Designing a minibinder against pyridoxal-5'-phosphate-dependent protein subunit beta

The binder covers a beta strand and the neighbouring helices on its target, pyridoxal-5'-phosphate-dependent protein subunit beta from Enterobacterales.

Target sequence: MINEMMKVPDGATVAAMLRLEQILGRRPGASTGTNFWGMLQVAKRLRAQGQSAALVTLLCDSGERYPDTYYNPQWVAEQIGDIQAWQRELQ

Starting 69-residue minibinder: MSKIKNLKVYKLDGDLYIFDEDNIFIYLGDPKYKKPDPSKDKKEAIEEAVEKAKKASGGKPVYKFSSDD

Modelled complex:
Amino acid sequence: MINEMMKVPDGATVAAMLRLEQILGRRPGASTGTNFWGMLQVAKRLRAQGQSAALVTLLCDSGERYPDTYYNPQWVAEQIGDIQAWQRELQ
Amino acid sequence: MSKIKNLKVYKLDGDLYIFDEDNIFIYLGDPKYKKPDPSKDKKEAIEEAVEKAKKASGGKPVYKFSSDD
Repeated sequence: MINEMMKVPDGATVAAMLRLEQILGRRPGASTGTNFWGMLQVAKRLRAQGQSAALVTLLCDSGERYPDTYYNPQWVAEQIGDIQAWQRELQ
Repeated sequence: MSKIKNLKVYKLDGDLYIFDEDNIFIYLGDPKYKKPDPSKDKKEAIEEAVEKAKKASGGKPVYKFSSDD
């Protein structure tokens, strides 16, 4: 079992939260978005190395704390900026 | 995510699994209706999720991603 620690830009976290909302049908919290982004970066690395693995995180938090921030497109544009590049990476 | 395509989501015993076509197994544990008590409960939940992921993946190496809320 390996713990992964990664620095994740806020824009990547928001992009991951929005992608997970599409997958889950509900809004996860920012910690989950950060972890999902990190998991996908590790998955890319492992795939490039020809490895198979299980990547694990929990859906412990919820988006209830973020309707006026990370889930508010205007707030995101003003405080974080353009996140389209990160969103394209997740599509 | 040009390298991770065809993500499929499954529910098994209340947990969520995501697979891709290249055998990367992504597991999103969802301890339904459970609020984290002190860190002990979250630690137990992630360890349970790791064990479920080992079984579901057929024993693949497991990478754990966790953080505080």

Every structure and effect here comes from comparing computed models, not from measurement. Each mutant is made from the incumbent, the best design so far. Residues belong to the binder unless marked as the target's.

Mutant 1 combines Ile24Trp and Phe65Gln. Ile24 touches target Ala43 and Leu55, while Phe65 nestles among target residues including Met39, Val42 and Leu55. Which is predicted to bind more strongly, mutant or incumbent?

Result: The incumbent. The mutant cannot be placed reliably; crowding at 24 or polarity at 65 may be responsible.

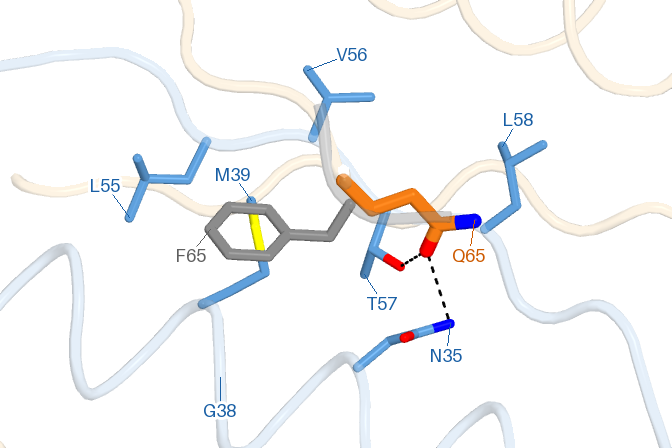
Phe65Gln near target Asn35, Met39 and Leu55, with the old side chain gray, the new orange and target residues blue. Only one of the repeated predictions is pictured each time, with dashes for its possible hydrogen bonds; the description keeps to bonds found in a majority of the models.

Mutant 2 carries Ser57Asn, Val62Thr, Tyr63Met and Asp69Glu. On strand 4, Val62 meets target Val56, and Tyr63 reaches target Ile2, Leu46 and Leu55; the other two make little contact. Which way does predicted affinity move?

Result: Sharply downward, with no dependable pose. Disturbed packing along strand 4 is a plausible cause.

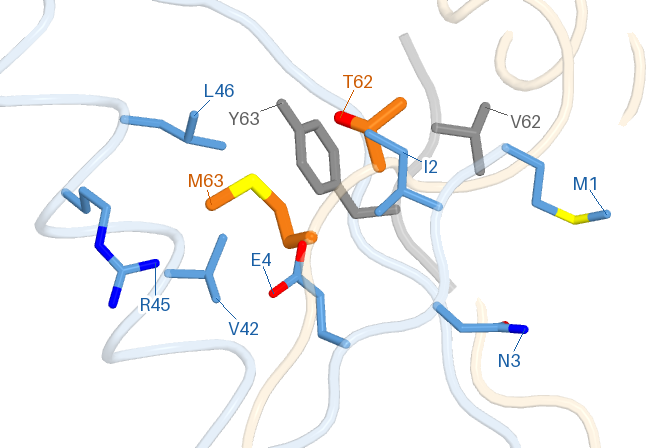
Tyr63Met and Val62Thr, overlaid on the incumbent's pose, near target Ile2, Val42 and Leu46.

Mutant 3 makes Asp20Ser, Tyr63Thr, Lys64Tyr and Phe65Gln. Asp20 forms a salt bridge with target Arg47, and Lys64, between strand 4's aromatics, touches target Met1. Does modelled binding match, exceed or fall short of the incumbent's?

Result: It falls far short, and its placement is uncertain. Removing both rings probably sacrifices considerable hydrophobic contact.

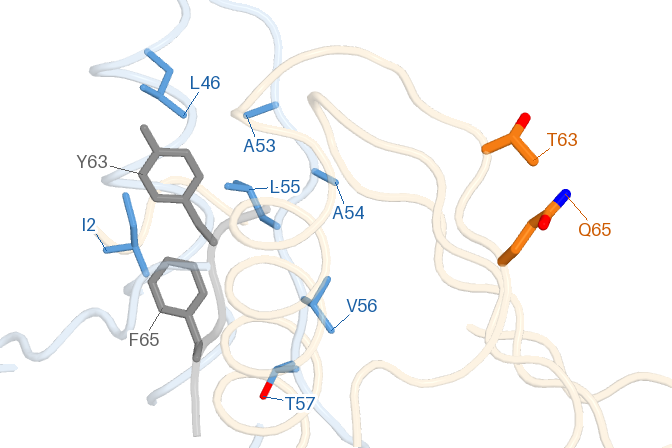
Phe65Gln and Tyr63Thr, overlaid on the incumbent's pose, near target Leu46, Leu55 and Val56.

Mutant 4 pairs Phe65Thr with Ser67Lys. Phe65 rests against a target helix, while loop residue Ser67 grazes target Ser31 and Asn35. Is predicted binding up, down or flat?

Result: Far down. No trustworthy pose emerges, but threonine seems too small and polar to replace the ring.

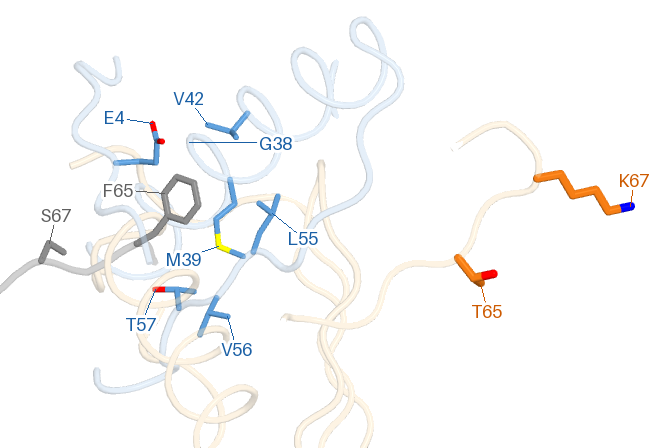
Phe65Thr and Ser67Lys, overlaid on the incumbent's pose, near target Gly38, Met39 and Val42.

Mutant 5 carries Tyr27Leu, Gly29Ala, Ala49Leu and Tyr63Leu. Tyr27, Gly29 and Tyr63 hydrogen-bond to the target strand's backbone, and helix residue Ala49 skims target Val56 and Leu58. Good or bad for predicted binding?

Result: Neither, so the incumbent stays. The backbone bonds survive, and Leu63 keeps its packing only with target Leu55. Leu49 now presses against target Val56 and Thr57, perhaps compensating.

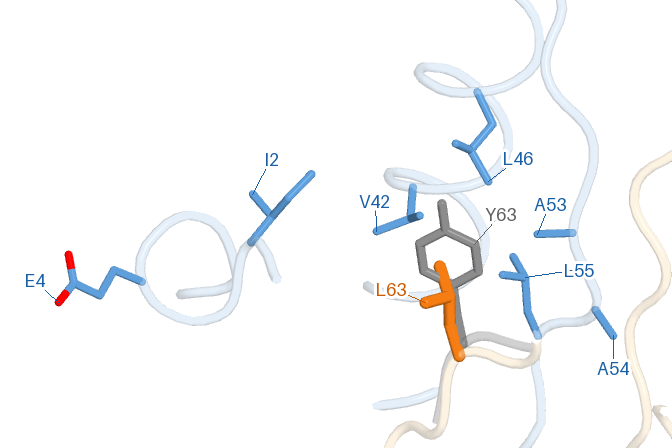
Tyr63Leu beside target Ile2, Leu46 and Leu55.

Mutant 6 combines Phe65Trp and Asp69Lys. Phe65 lies against target Gly38 and Met39, whereas Asp69 has no lasting partner. How does its predicted binding rank against the incumbent's?

Result: The incumbent appears stronger. The mutant's pose is unresolved; tryptophan may be too bulky, though the charge reversal could also matter.

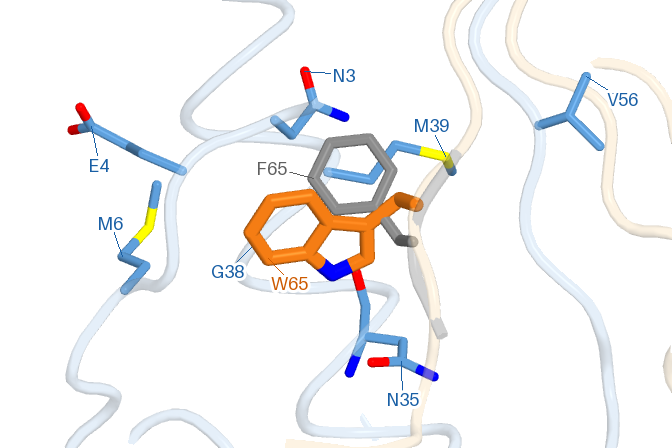
Phe65Trp beside target Asn35, Gly38 and Met39.

Mutant 7 makes Asp20Gly and Leu28Arg. Asp20 pairs with target Arg47, and Leu28, on strand 3, contacts target Met39 and Leu59. Where does computed affinity go?

Result: Steeply downward, without a reliable pose. The edits remove a salt-bridging group and put charge at a greasy site, and either could be costly.

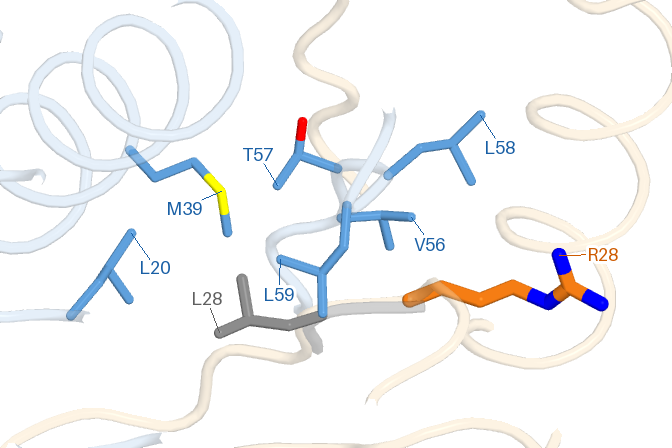
Leu28Arg near target Leu20, Met39 and Leu59.

Mutant 8 carries Ile4Val and Ile24Glu. Loop residue Ile4 touches target Leu40, and Ile24 meets target Ala43 and Leu55. Is the incumbent's predicted binding retained, exceeded or reduced?

Result: Greatly reduced, and the contacts cannot be trusted. Glutamate probably resists burial, while valine offers less reach.

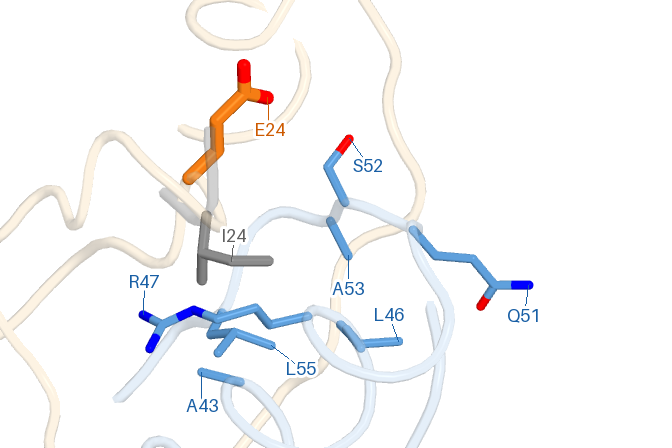
Ile24Glu near target Ala43, Arg47 and Leu55.

Mutant 9 pairs Val50Leu with Val62Ala. Val50, in the helix, touches target Met1, and Val62 covers target Val56. Up, down or flat for modelled binding?

Result: Down, with no settled placement. Alanine may leave target Val56 uncovered, or leucine may crowd the helix.

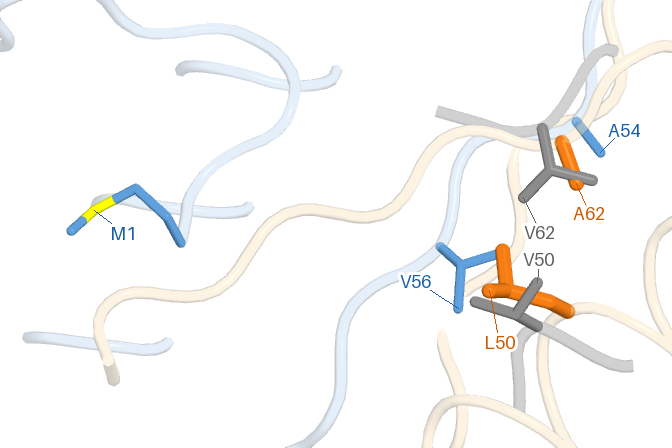
Val62Ala and Val50Leu near target Met1, Ala54 and Val56.

Mutant 10 makes Ile46Val and Phe65Met. Helix residue Ile46 leans on target Thr57 and Leu58, and Phe65 on target Met39 and Val42. Are these edits good or bad for expected binding?

Result: Bad, and the pose is uncertain. Both replacements remain hydrophobic, suggesting that size and shape also count.

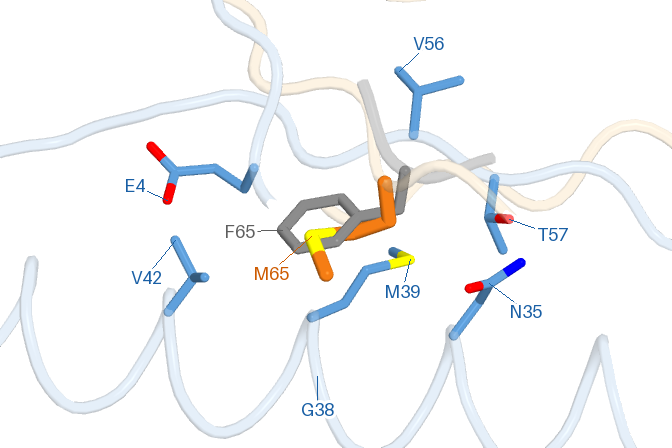
Phe65Met beside target Gly38, Met39 and Val42.

Mutant 11 combines Ile4Leu, Phe25Leu, Leu28Ile and Ala45Thr. On the target, their old contacts are respectively Leu40, Ala54, Met39 with Leu59, and, faintly, Leu58. Which should bind more strongly in the model, mutant or incumbent?

Result: The mutant, by a wide predicted margin, and it becomes the incumbent. Leu4 adds target Arg19, Phe36 and Leu90, while Ile28 trades target Met39 for Phe36 and Thr57. Leu25 and Thr45 keep their predecessors' contacts. Fuller hydrophobic coverage likely helps, although no edit is tested alone.

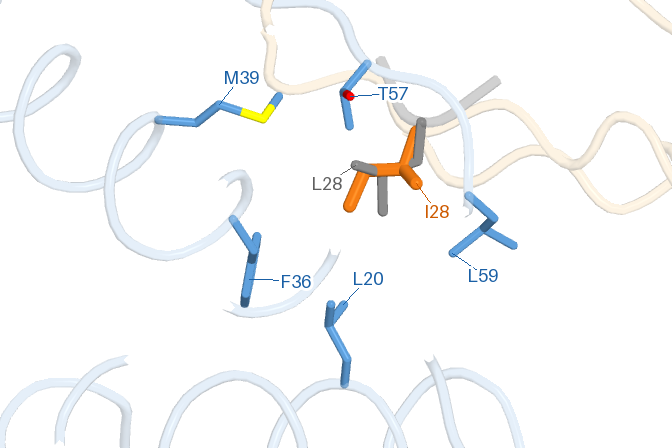
Leu28Ile among target Phe36, Met39, Thr57 and Leu59.

Mutant 12 carries Asn23Asp and Ile46Met. Asn23, on strand 3, shares a backbone hydrogen bond with target Ala53, and Ile46 touches target Leu58. In which direction does predicted affinity move?

Result: Upward, and both edits carry forward. Asp23 adds packing and a salt bridge with target Arg47, Met46 keeps target Leu58, and Ile26 gains target Phe36. The extra packing, the charge or both could contribute.

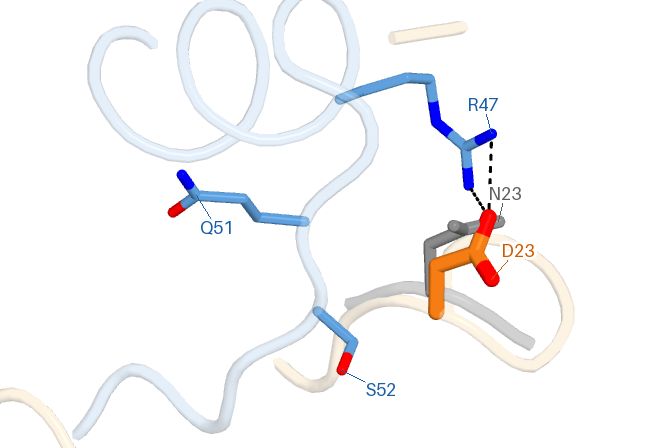
Asn23Asp beside target Arg47, Gln51 and Ser52.

Mutant 13 pairs Leu25Val with Tyr63Leu. Leu25 rests on target Ala54, and Tyr63 on target Ile2, Ala53 and Leu55. Does computed binding equal, surpass or trail the incumbent's?

Result: It trails far behind. Backbone pairing persists, but Val25 loses target Ala54, and Leu63 loses target Ile2 and Ala53. Since mutant 5 tolerates Leu63, the cause may be Val25 or the combined, uncompensated loss of packing.

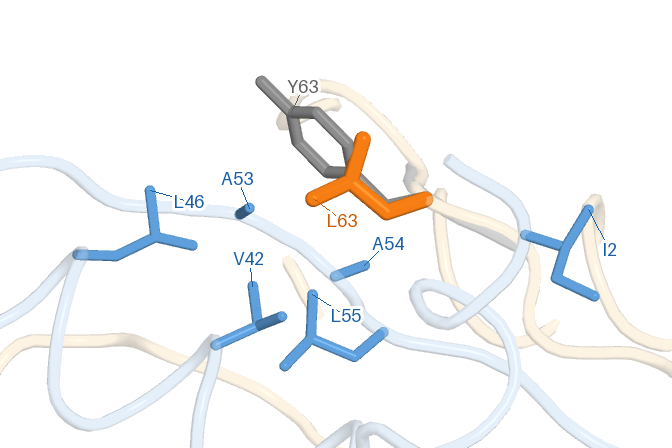
Tyr63Leu near target Ile2, Ala53 and Leu55.

Mutant 14 makes Val9Ile and Asp23Lys. Val9, on strand 1, only brushes target Ile23, while binder Asp23 forms its salt bridge with target Arg47. Is expected binding up, down or flat?

Result: Up, giving a new incumbent. Ile9 settles against target Ile23. Lys23 loses the salt bridge but still lies along target Arg47 and adds a backbone hydrogen bond to target Ser52. Negative charge here therefore seems dispensable, with packing perhaps more important.

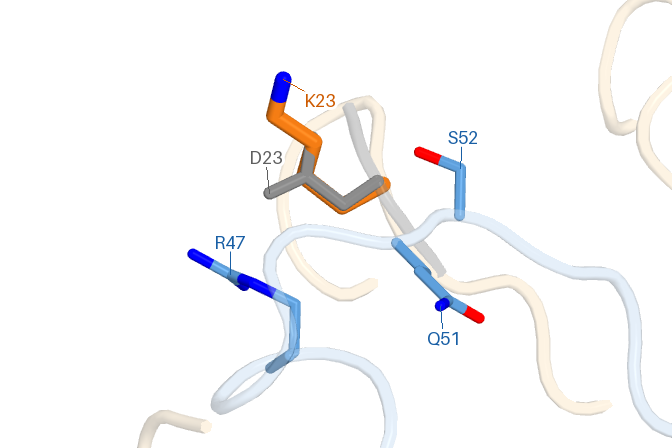
Asp23Lys beside target Arg47, Gln51 and Ser52.

Mutant 15 combines Lys11Ile and Ile26Met. Lys11 hydrogen-bonds to the backbone of target Ile23, and Ile26 contacts target Phe36, Leu40 and Leu55. Good or bad for modelled binding?

Result: Bad. Ile11 touches target Leu24 but cannot make that hydrogen bond, and Met26 exchanges target Phe36 for Met39. Either loss might outweigh the gains.

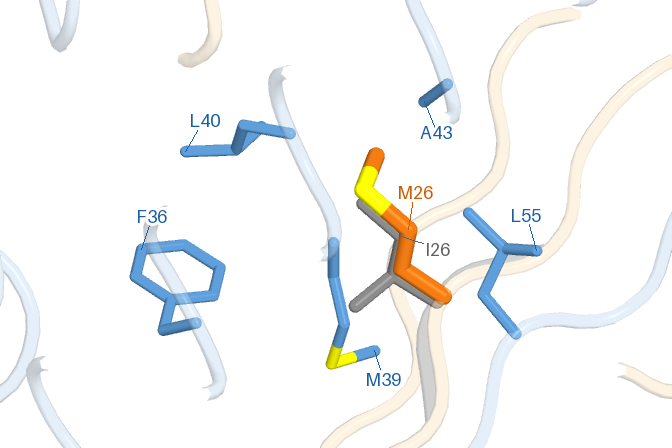
Ile26Met among target Phe36, Met39, Leu40 and Leu55.

Mutant 16 carries Leu4Val and Ile28Thr. Both old residues touch target Phe36, with Leu4 also against target Leu40 and Leu90, and Ile28 against target Leu20 and Leu59. Does mutant or incumbent rank higher in predicted binding?

Result: The incumbent, by far. The binder shifts, leaving Val4 without a stable contact and Thr28 over by target Ala43 and Leu46. Smaller, less hydrophobic side chains probably fail to anchor the earlier arrangement.

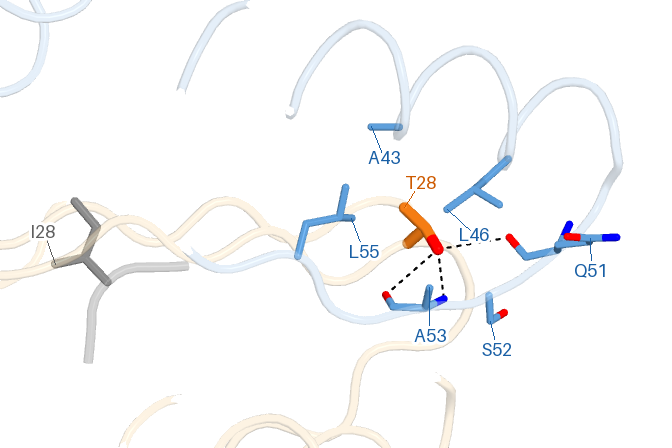
Ile28Thr near target Ala43, Leu46 and Ala53, with the incumbent overlaid on the mutant's pose.

The best design is mutant 14, predicted to bind far better than the start. It carries Ile4Leu, Val9Ile, Asn23Lys, Phe25Leu, Leu28Ile, Ala45Thr and Ile46Met.

Final sequence: MSKLKNLKIYKLDGDLYIFDEDKILIYIGDPKYKKPDPSKDKKETMEEAVEKAKKASGGKPVYKFSSDD

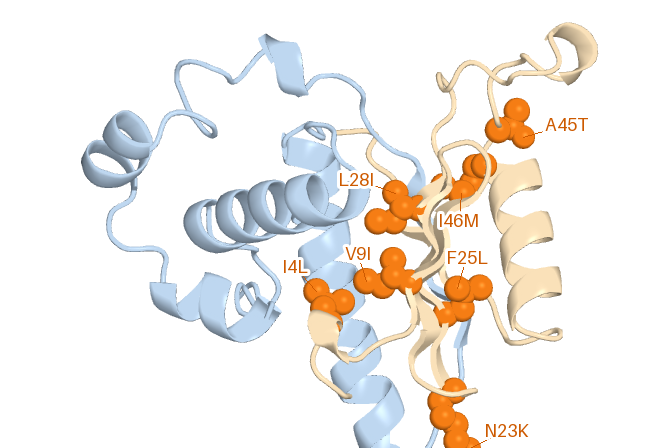
The final complex, target pale blue and binder pale orange, with side chains that differ from the start as orange spheres.

The predictions favor a binder whose strands 3 and 4 hydrogen-bond along the target backbone from Ala53 to Leu59, supported by well-fitted hydrophobic side chains. These include Leu4, Ile26 and Ile28 around target Phe36, Ile9 against target Ile23, and Ile24, Leu25 and Val62 along the target strand. Every mutant replacing Phe65 fares worse, while Tyr63 gives way to leucine without predicted cost in only one setting. Asp20 and Lys11 supply polar contacts that appear worth keeping, and position 23 accepts either charge.

Because the edits come in groups, individual lessons remain inferences. The predictions argue against charged or polar residues at 24 and 28, tryptophan at 24 or 65, and smaller side chains at 4, 62 or 65.